The binder covered a surface of TsaE, a tRNA threonylcarbamoyladenosine biosynthesis protein from Desulfobacterales, formed by a strand near the target's amino terminus, the helix that follows it, and neighboring loops. The starting design was a minibinder of 65 residues. All structures and binding effects described here came from prediction, and none was measured.

The target sequence was: MAKTPEYRIQIDSLSAEETRKLGEIIGKGISTGLFVAMTGELGSGKTVFVQGLAAGLDVPGDAYVTSPTYTLINEYPARIRLVHCDLYRLDPDSDFEDIGIRELFTGSEVVAVEWAERLGNDLPSDRLEARFEIVNDDVRRIYLTAYGQLPTDLLTKTIQPAVPAESNRGKRKKHRG

The starting binder sequence was: MSEKLTEEEKEEIKEIMKEKGIRYSPTEEEENYPLLLFKGDELYYIFVNEKGEIEEIEKKKIESQ

Backbone model:
Amino acid sequence: MAKTPEYRIQIDSLSAEETRKLGEIIGKGISTGLFVAMTGELGSGKTVFVQGLAAGLDVPGDAYVTSPTYTLINEYPARIRLVHCDLYRLDPDSDFEDIGIRELFTGSEVVAVEWAERLGNDLPSDRLEARFEIVNDDVRRIYLTAYGQLPTDLLTKTIQPAVPAESNRGKRKKHRG
Amino acid sequence: MSEKLTEEEKEEIKEIMKEKGIRYSPTEEEENYPLLLFKGDELYYIFVNEKGEIEEIEKKKIESQ
């Protein structure tokens, strides 16, 4: 499959409520299956972001979306079915096929995975990555990276519209020899 | 479409950033890309120079979704 363009943005969120709202805005923009890979320290906002995604996907009672750290996988009925995975406790020697993770993303669900670095080479090539950094007690820095056309279109229509004012901004200028 | 903040509005955002300990430093990456701040239902596009000084702030309301 041909490689698709990478698209990246960095967003500072001032509170858990704004982190949740960011997830909701992205979730409302989702119109097809999407793999969402999340990384970051414990307490960095991954689950709060998924609560937002759930709200944007119209999961009933989205306040009850909690990290499936012990259950591994929780599934929610939604406008597009939400599958929430937490790989924190996954044994490094585990066979992902035995726990069914690969079967979870068929292209028709939103699959949100916390501690996704554990997947290594099993990460889908087309995906949205979200990396969460703790800046301080309140502030989280969230790096969103789109791999593939669909995640790129999602980010550009929800968070980062076409090139801002001062039309020369965008891609890095290449040095000429 | 985003819109530029007035000078008064920019100072308000700068104060919030200072209170919250938000600082941007130039990096080798995409210097020309705006840094984003999400506050309330508005997304702020923050343009910084090589010294980390804020040159411009634009905002976009995210309400219709």
């Amino acid at each position: 499959m041909a490689k698709t363009p990478e698209y990246r943005i960095q967003i500072d969120s001032l509170s858990a409520e704004e982190t949740r709202k960011l997830g909701e805005i992205i979730g409302k923009g989702i119109s097809t299956g999407l793999f969402v890979a999340m990384t970051g320290e414990l307490g960095s906002g991954k689950t709060v972001f998924v609560q937002g995604l759930a709200a944007g996907l119209d999961v009933p009672g989205d306040a009850y979306v909690t990290s499936p750290t012990y259950t591994l996988i929780n599934e929610y009925p939604a406008r597009i079915r939400l599958v929430h995975c937490d790989l924190y406790r996954l044994d490094p020697d585990s066979d992902f096929e035995d726990i069914g993770i690969r079967e979870l993303f068929t292209g028709s669900e939103v699959v949100a995975v916390e501690w996704a670095e554990r997947l290594g080479n099993d990460l889908p090539s087309d995906r949205l990555e979200a990396r969460f950094e703790i800046v301080n007690d309140d502030v989280r820095r969230i790096y969103l990276t789109a791999y593939g056309q669909l995640p790129t279109d999602l980010l550009t229509k929800t968070i980062q519209p076409a090139v801002p004012a001062e039309s020369n901004r965008g891609k890095r200028k290449k040095h000429r020899g | 479409m985003s819109e530029k903040l007035t000078e008064e509005e920019k100072e308000e955002i700068k104060e919030i950033m200072k209170e919250k300990g938000i600082r941007y430093s130039p990096t080798e990456e995409e210097e020309n890309y705006p840094l984003l701040l999400f506050k309330g239902d508005e997304l702020y596009y923050i343009f910084v120079n090589e010294k980390g000084e804020i040159e411009e702030i634009e905002k976009k309301k995210i309400e219709s979704q």

In the starting complex, the binder's first strand ran alongside the target strand, with Leu36 and Phe38 making backbone hydrogen bonds to target Gln10 and Asp12. On one side, binder Lys20 formed a salt bridge with target Asp138; elsewhere, binder Tyr45 reached target Pro161, and binder Ile62 met Ile25 on the target helix. Each candidate was made from, and compared with, the best design up to that point, termed the baseline.

The model indicated that Y45F, in the binder's second strand, weakened the interface. Tyr45 had rested against target Pro161 and formed a hydrogen bond to the backbone of Ile159. Phenylalanine, which lacks the hydroxyl, contacted Gln160 and Pro161 but lost that bond. The binder also shifted, and its Leu36 lost the backbone bond to target Gln10, so the cost may have extended beyond the hydroxyl itself.

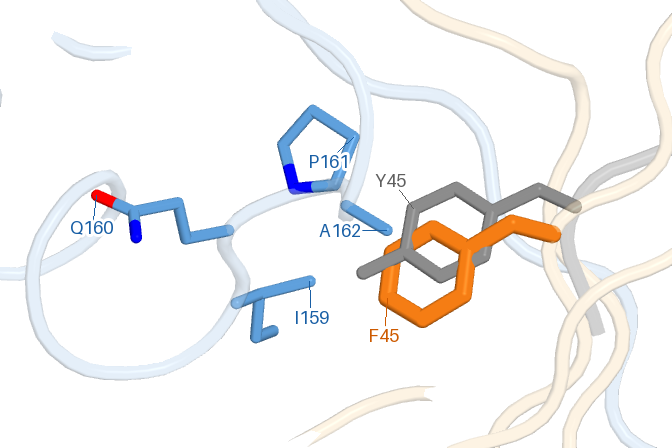
Y45F beside target Ile159, Gln160, Pro161 and Ala162, with the old side chain in gray, the new one in orange and target residues in blue. The close-ups each come from a single predicted structure, whose polar contacts are dashed; the description keeps to bonds found in a majority of the models.

With S64L, the predicted affinity of the binder for the target rose. Ser64, in the binder's terminal loop, had made no lasting contact, whereas leucine lay against Ile25 and Lys28 of the target helix. Its branched hydrocarbon probably covered nonpolar surface offered by the isoleucine and the lysine's aliphatic stem. Binder Arg23 also gained a backbone hydrogen bond to target Arg141. This candidate became the baseline.

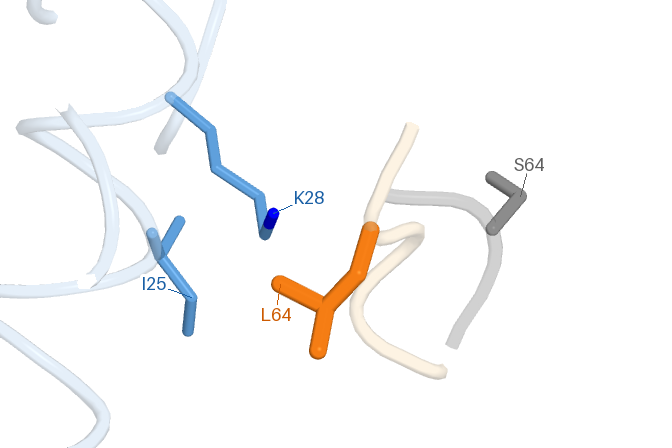
S64L with target Ile25 and Lys28.

The modeled complex suggested that L64K, relative to the new baseline, loosened binding. Lysine kept neither of the leucine's contacts with target Ile25 and Lys28, and the binder moved on the target. A flexible, charged side chain was presumably a poor cover for this patch, particularly beside another lysine.

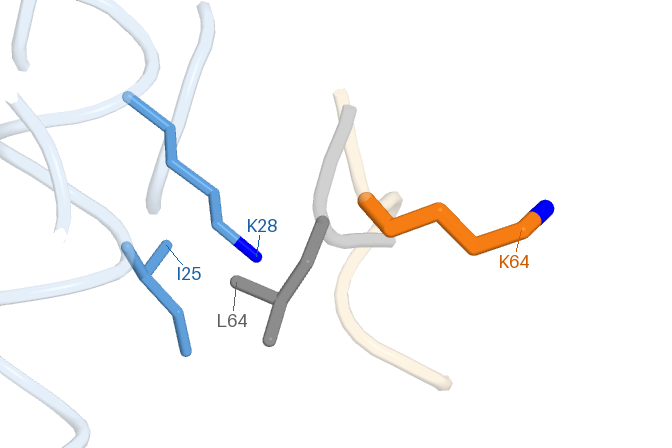
L64K with target Ile25 and Lys28.

According to the model, I62M and L64I together left the interface about as strong as before. Methionine maintained the terminal loop's contact with target Ile25, while Ile64 met Ile25 and Lys28 and also reached Glu24. Hydrogen bonds from binder Arg23 and Tyr24 to the target were lost. The helix appeared to accept other hydrophobic side chains, but without a net gain the baseline was retained.

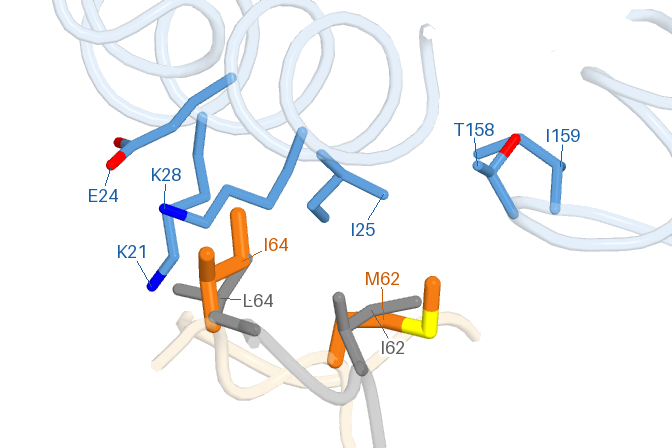
I62M and L64I near target Lys21, Glu24, Ile25 and Lys28.

With L64Q, predicted affinity fell sharply. Where leucine had covered target Ile25 and Lys28, glutamine only grazed Lys28. The binder shifted, and its Tyr24 lost the hydrogen bond to target Asp12. Since glutamine is uncharged, charge repulsion could not be the whole explanation at position 64; the more consistent inference was that the site favored a nonpolar side chain.

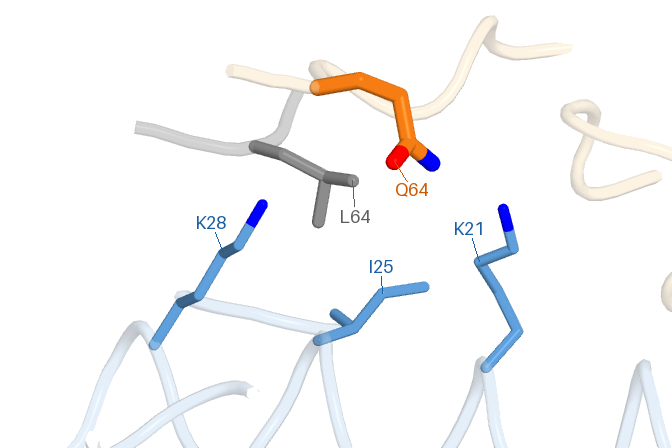
L64Q with target Lys21, Ile25 and Lys28.

In the modeled complex, E56R, in the binder's third strand, loosened binding. Glu56 had no persistent partner on the target, and arginine merely brushed Val163, Pro164 and Ala165 as the binder changed position. These contacts did not explain the loss, although reversing a charge could have altered longer-range electrostatics.

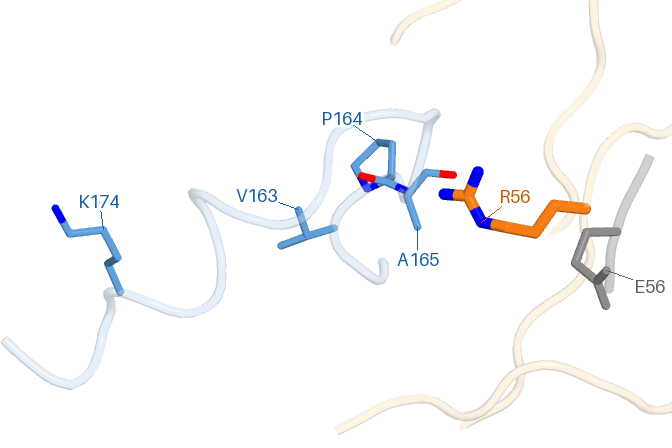
E56R near target Val163, Pro164, Ala165 and Lys174.

The model found that F38N left the strength of the interface essentially intact. Phe38, in the first strand, had contacted target Glu18, Lys21, Leu22 and Ile25. Asparagine retained only Glu18 among these, but preserved the backbone hydrogen bond to Asp12. Elsewhere, binder Pro34 gained contact with target Pro161, and binder Lys20 lost contact with target Leu14. The backbone at position 38 may therefore have mattered more than the ring. The baseline kept phenylalanine.

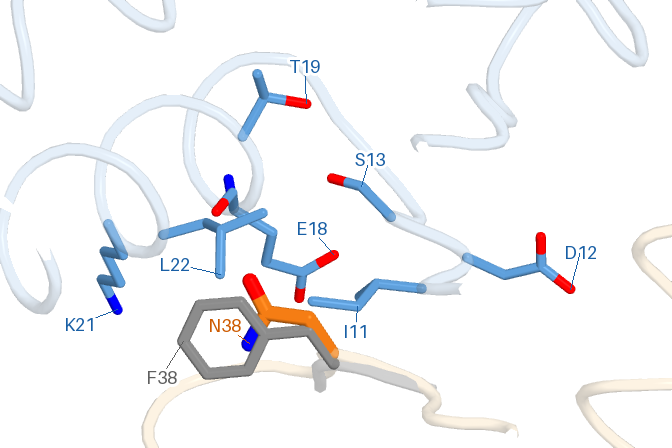
F38N among target Asp12, Glu18, Lys21 and Leu22.

With R23W, the computed affinity declined. This binder loop residue bonded to target Arg141 through its backbone, and tryptophan did the same without adding any side-chain contact. Binder Phe47 picked up target Val163, but the contacts of binder Tyr24 with target Asp12 and of binder Leu43 with target Ile159 disappeared. The large ring seemed to offer nothing directly while disturbing other parts of the interface.

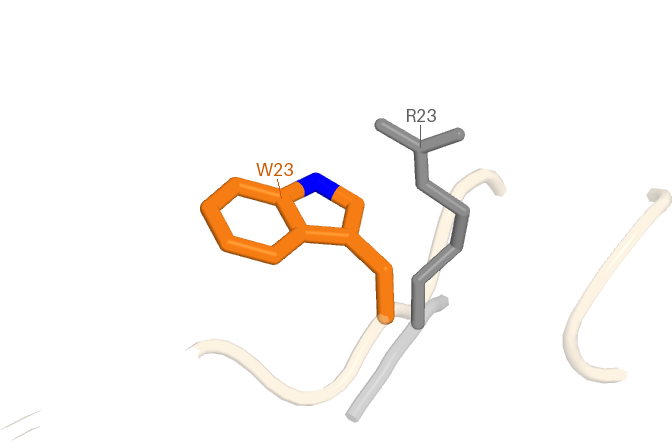
R23W, with no target residue close enough to be drawn.

The modeled complex suggested that L36M with L37F bound less tightly than the baseline. In the first strand, Met36 kept the backbone bonds to target Gln10 and Asp12 and extended the leucine's contact with Ile11 to Ile9 and Ile159. Phe37 met target Asp12 and Leu14, as Leu37 had. Among several changes elsewhere, binder Leu43 lost target Ile159. A wider reach thus brought no predicted benefit, though neither substitution could be blamed individually.

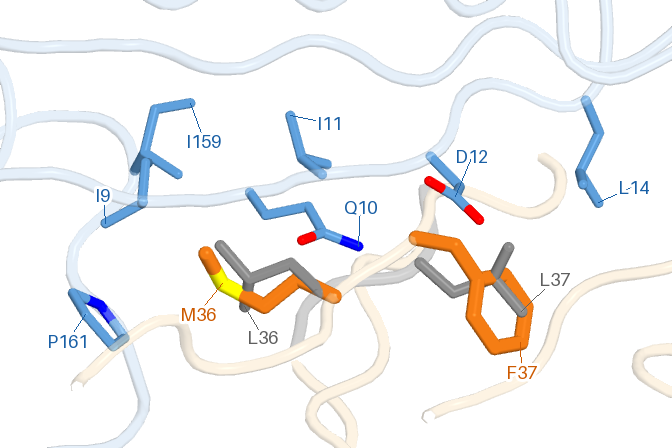
L36M and L37F with target Ile9, Gln10, Ile11, Asp12, Leu14 and Ile159.

The model indicated that E56K weakened the interface. Neither glutamate nor lysine engaged the target consistently, yet the binder shifted, its Lys20 losing target Leu14 and its Ile22 and Tyr24 losing target Asp12. The agreement with E56R suggested that positive charge was unfavorable here, perhaps because the target's carboxy-terminal tail is rich in lysine and arginine.

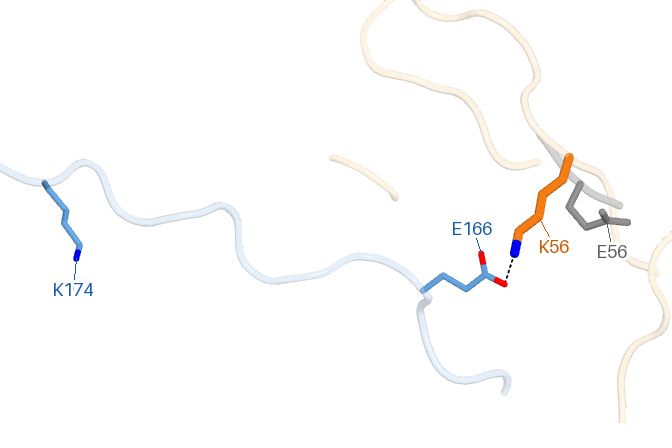
E56K near target Glu166 and Lys174.

With Y24K, the predicted affinity for the target dropped. Tyr24, in the loop preceding the binder's first strand, had formed a hydrogen bond with target Asp12. Lysine might in principle have paired with that carboxylate, but it found no stable partner and the binder moved. The more rigid tyrosine probably placed its polar group more reliably.

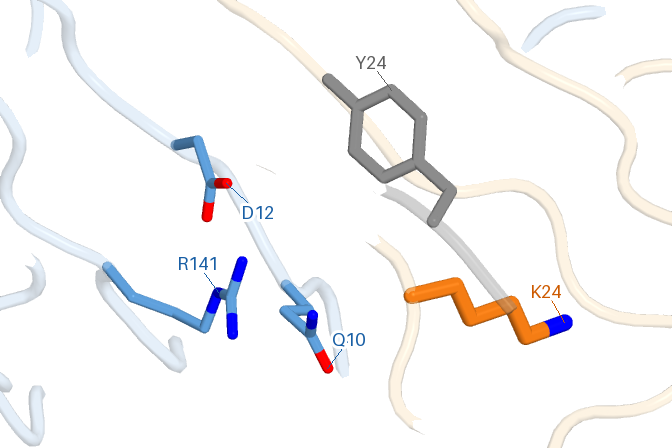
Y24K with target Gln10, Asp12 and Arg141.

In the modeled complex, E56I made no appreciable difference to binding, and it was not adopted. Like glutamate, isoleucine stayed clear of the target. Binder Gly40 and Phe47 gained contacts with target Lys21 and Pro164, respectively, while binder Leu43 lost target Ile159. Since removing the negative charge was tolerated, the earlier losses at position 56 more likely reflected the addition of a positive one.

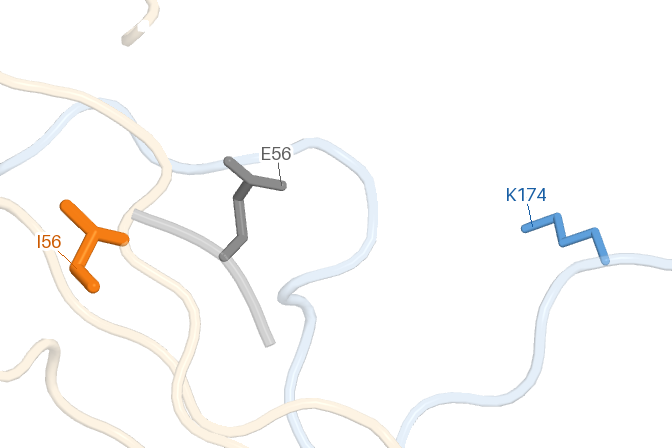
E56I near target Lys174.

According to the model, L36R with G40E greatly weakened the interface. Arg36 lay against target Gln10 and Ile11, but lost the leucine's backbone bond to Gln10, keeping that to Asp12. Glu40, in the loop after the first strand, preserved the glycine's backbone bond to target Glu18. The binder shifted and shed contacts with target Arg8, Arg141 and Ile159. Either a charge beside nonpolar Ile11 or an acid near Glu18 could have been responsible.

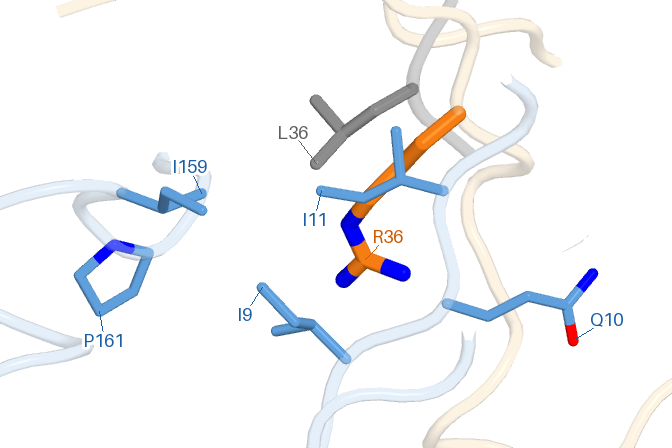
L36R, from the L36R and G40E candidate, with target Ile9, Gln10, Ile11, Ile159 and Pro161.

With K20P and E56V, predicted affinity fell steeply, and the binder could no longer be placed on the target with confidence. Lys20, in the binder's helix, had contacted target Leu14, bonded through its backbone to Asn136 and formed the salt bridge with Asp138; Glu56 had no regular partner. Proline cannot form a salt bridge and tends to disrupt helices, making it the likelier cause, although the two substitutions were not separated.

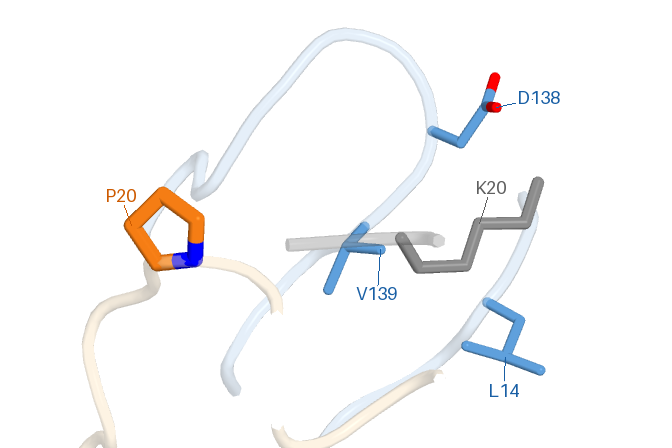
K20P, from the K20P and E56V candidate laid onto the baseline's pose, with target Leu14, Asp138 and Val139.

The modeled complex suggested that L36A tightened binding. Alanine gave up the leucine's contact with target Ile11 but retained the backbone bonds to Gln10 and Asp12. The binder settled into a different position, in which its Leu43 reached Ile11. A small side chain may have let the paired strands fit together more comfortably, with a neighbor covering the vacated surface. This candidate became the baseline, carrying S64L and L36A.

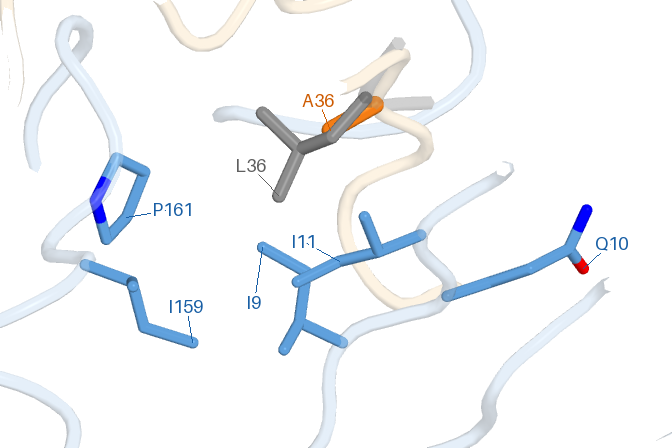
L36A with target Ile9, Gln10, Ile11, Ile159 and Pro161.

The model indicated that A36K severely weakened the interface. Lysine reached target Ile9 and Ile11 but, like arginine before it, lost the backbone bond to Gln10. The binder shifted, and despite a new salt bridge from its Glu31 to target Arg8, its Lys20, Ile22 and Arg23 each lost a contact. A long, charged side chain among these isoleucines appeared to disturb the strand pairing.

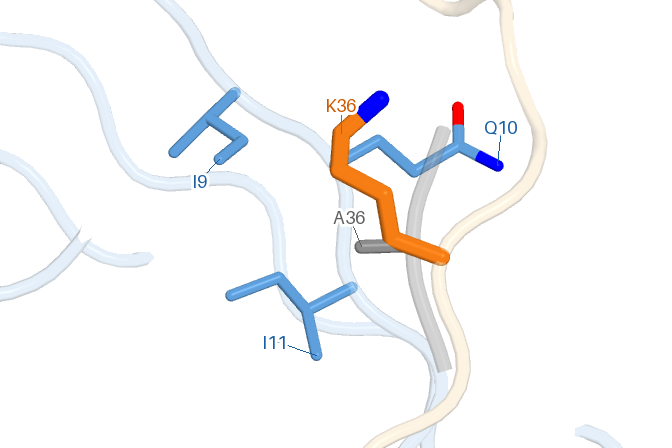
A36K with target Ile9, Gln10 and Ile11.

With P34I and Y45F together, the predicted affinity increased. Pro34, in the first strand, had contacted target Ile9 and Pro161 and made a backbone bond with Gln10. Isoleucine kept these, reached Tyr7 and added a backbone bond with Arg8, plausibly because it has the amide hydrogen that proline lacks. Phe45 gave up the tyrosine's hydrogen bonds to the backbone of target Ile159 and Gln160, and lay against Ile9, Ile159, Gln160 and Pro161. Y45F alone had been unfavorable in the starting design, but the baseline had since changed and P34I was never tested alone, so the gain could be assigned only to the pair. Both substitutions were retained.

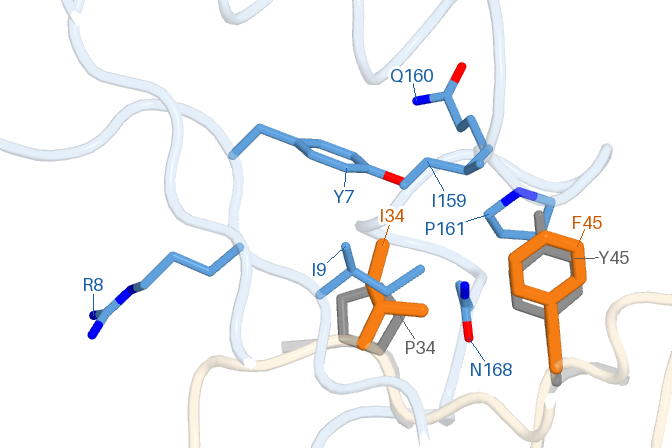
P34I and Y45F with target Tyr7, Arg8, Ile9, Ile159, Gln160 and Pro161.

This candidate was the best design overall, combining P34I, L36A, Y45F and S64L. Its interface was modeled with confidence, and it was predicted to bind far better than the starting design.

Its sequence was: MSEKLTEEEKEEIKEIMKEKGIRYSPTEEEENYILALFKGDELYFIFVNEKGEIEEIEKKKIELQ

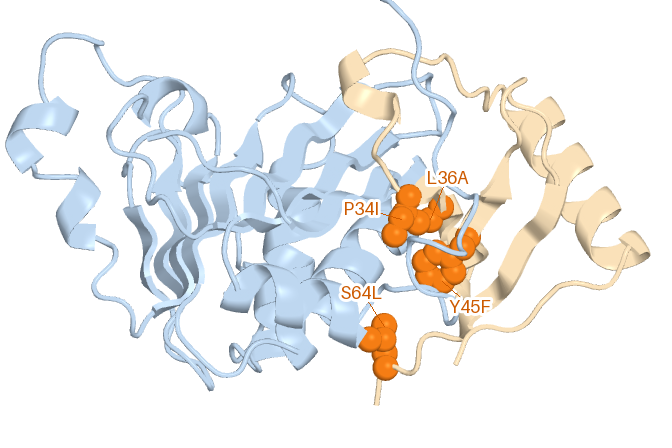
The final complex, with the target in pale blue, the binder in pale orange and the side chains that differ from the start as orange spheres.

Taken together, the predictions favored a binder whose strand paired through its backbone with target Arg8, Gln10 and Asp12, using binder positions 34, 36 and 38. Position 36 was best served by a small residue, alanine, whereas position 38 tolerated both phenylalanine and asparagine. Isoleucine at 34 and phenylalanine at 45, as a pair, suited the nonpolar surface around target Ile9 and Pro161. On the target helix, Ile25 and Lys28 favored a hydrophobic residue such as leucine at binder position 64, alongside another at 62.

The predictions also supported retaining binder Lys20, which paired with target Asp138, along with Arg23 and Tyr24, although the tyrosine's bond to target Asp12 was not evident in the final complex. They disfavored long, charged side chains at position 36, polar ones at 64, positive charge at 56 and, less certainly, proline at 20. Additional side-chain contacts were of little predicted value when they came at the expense of the backbone pairing.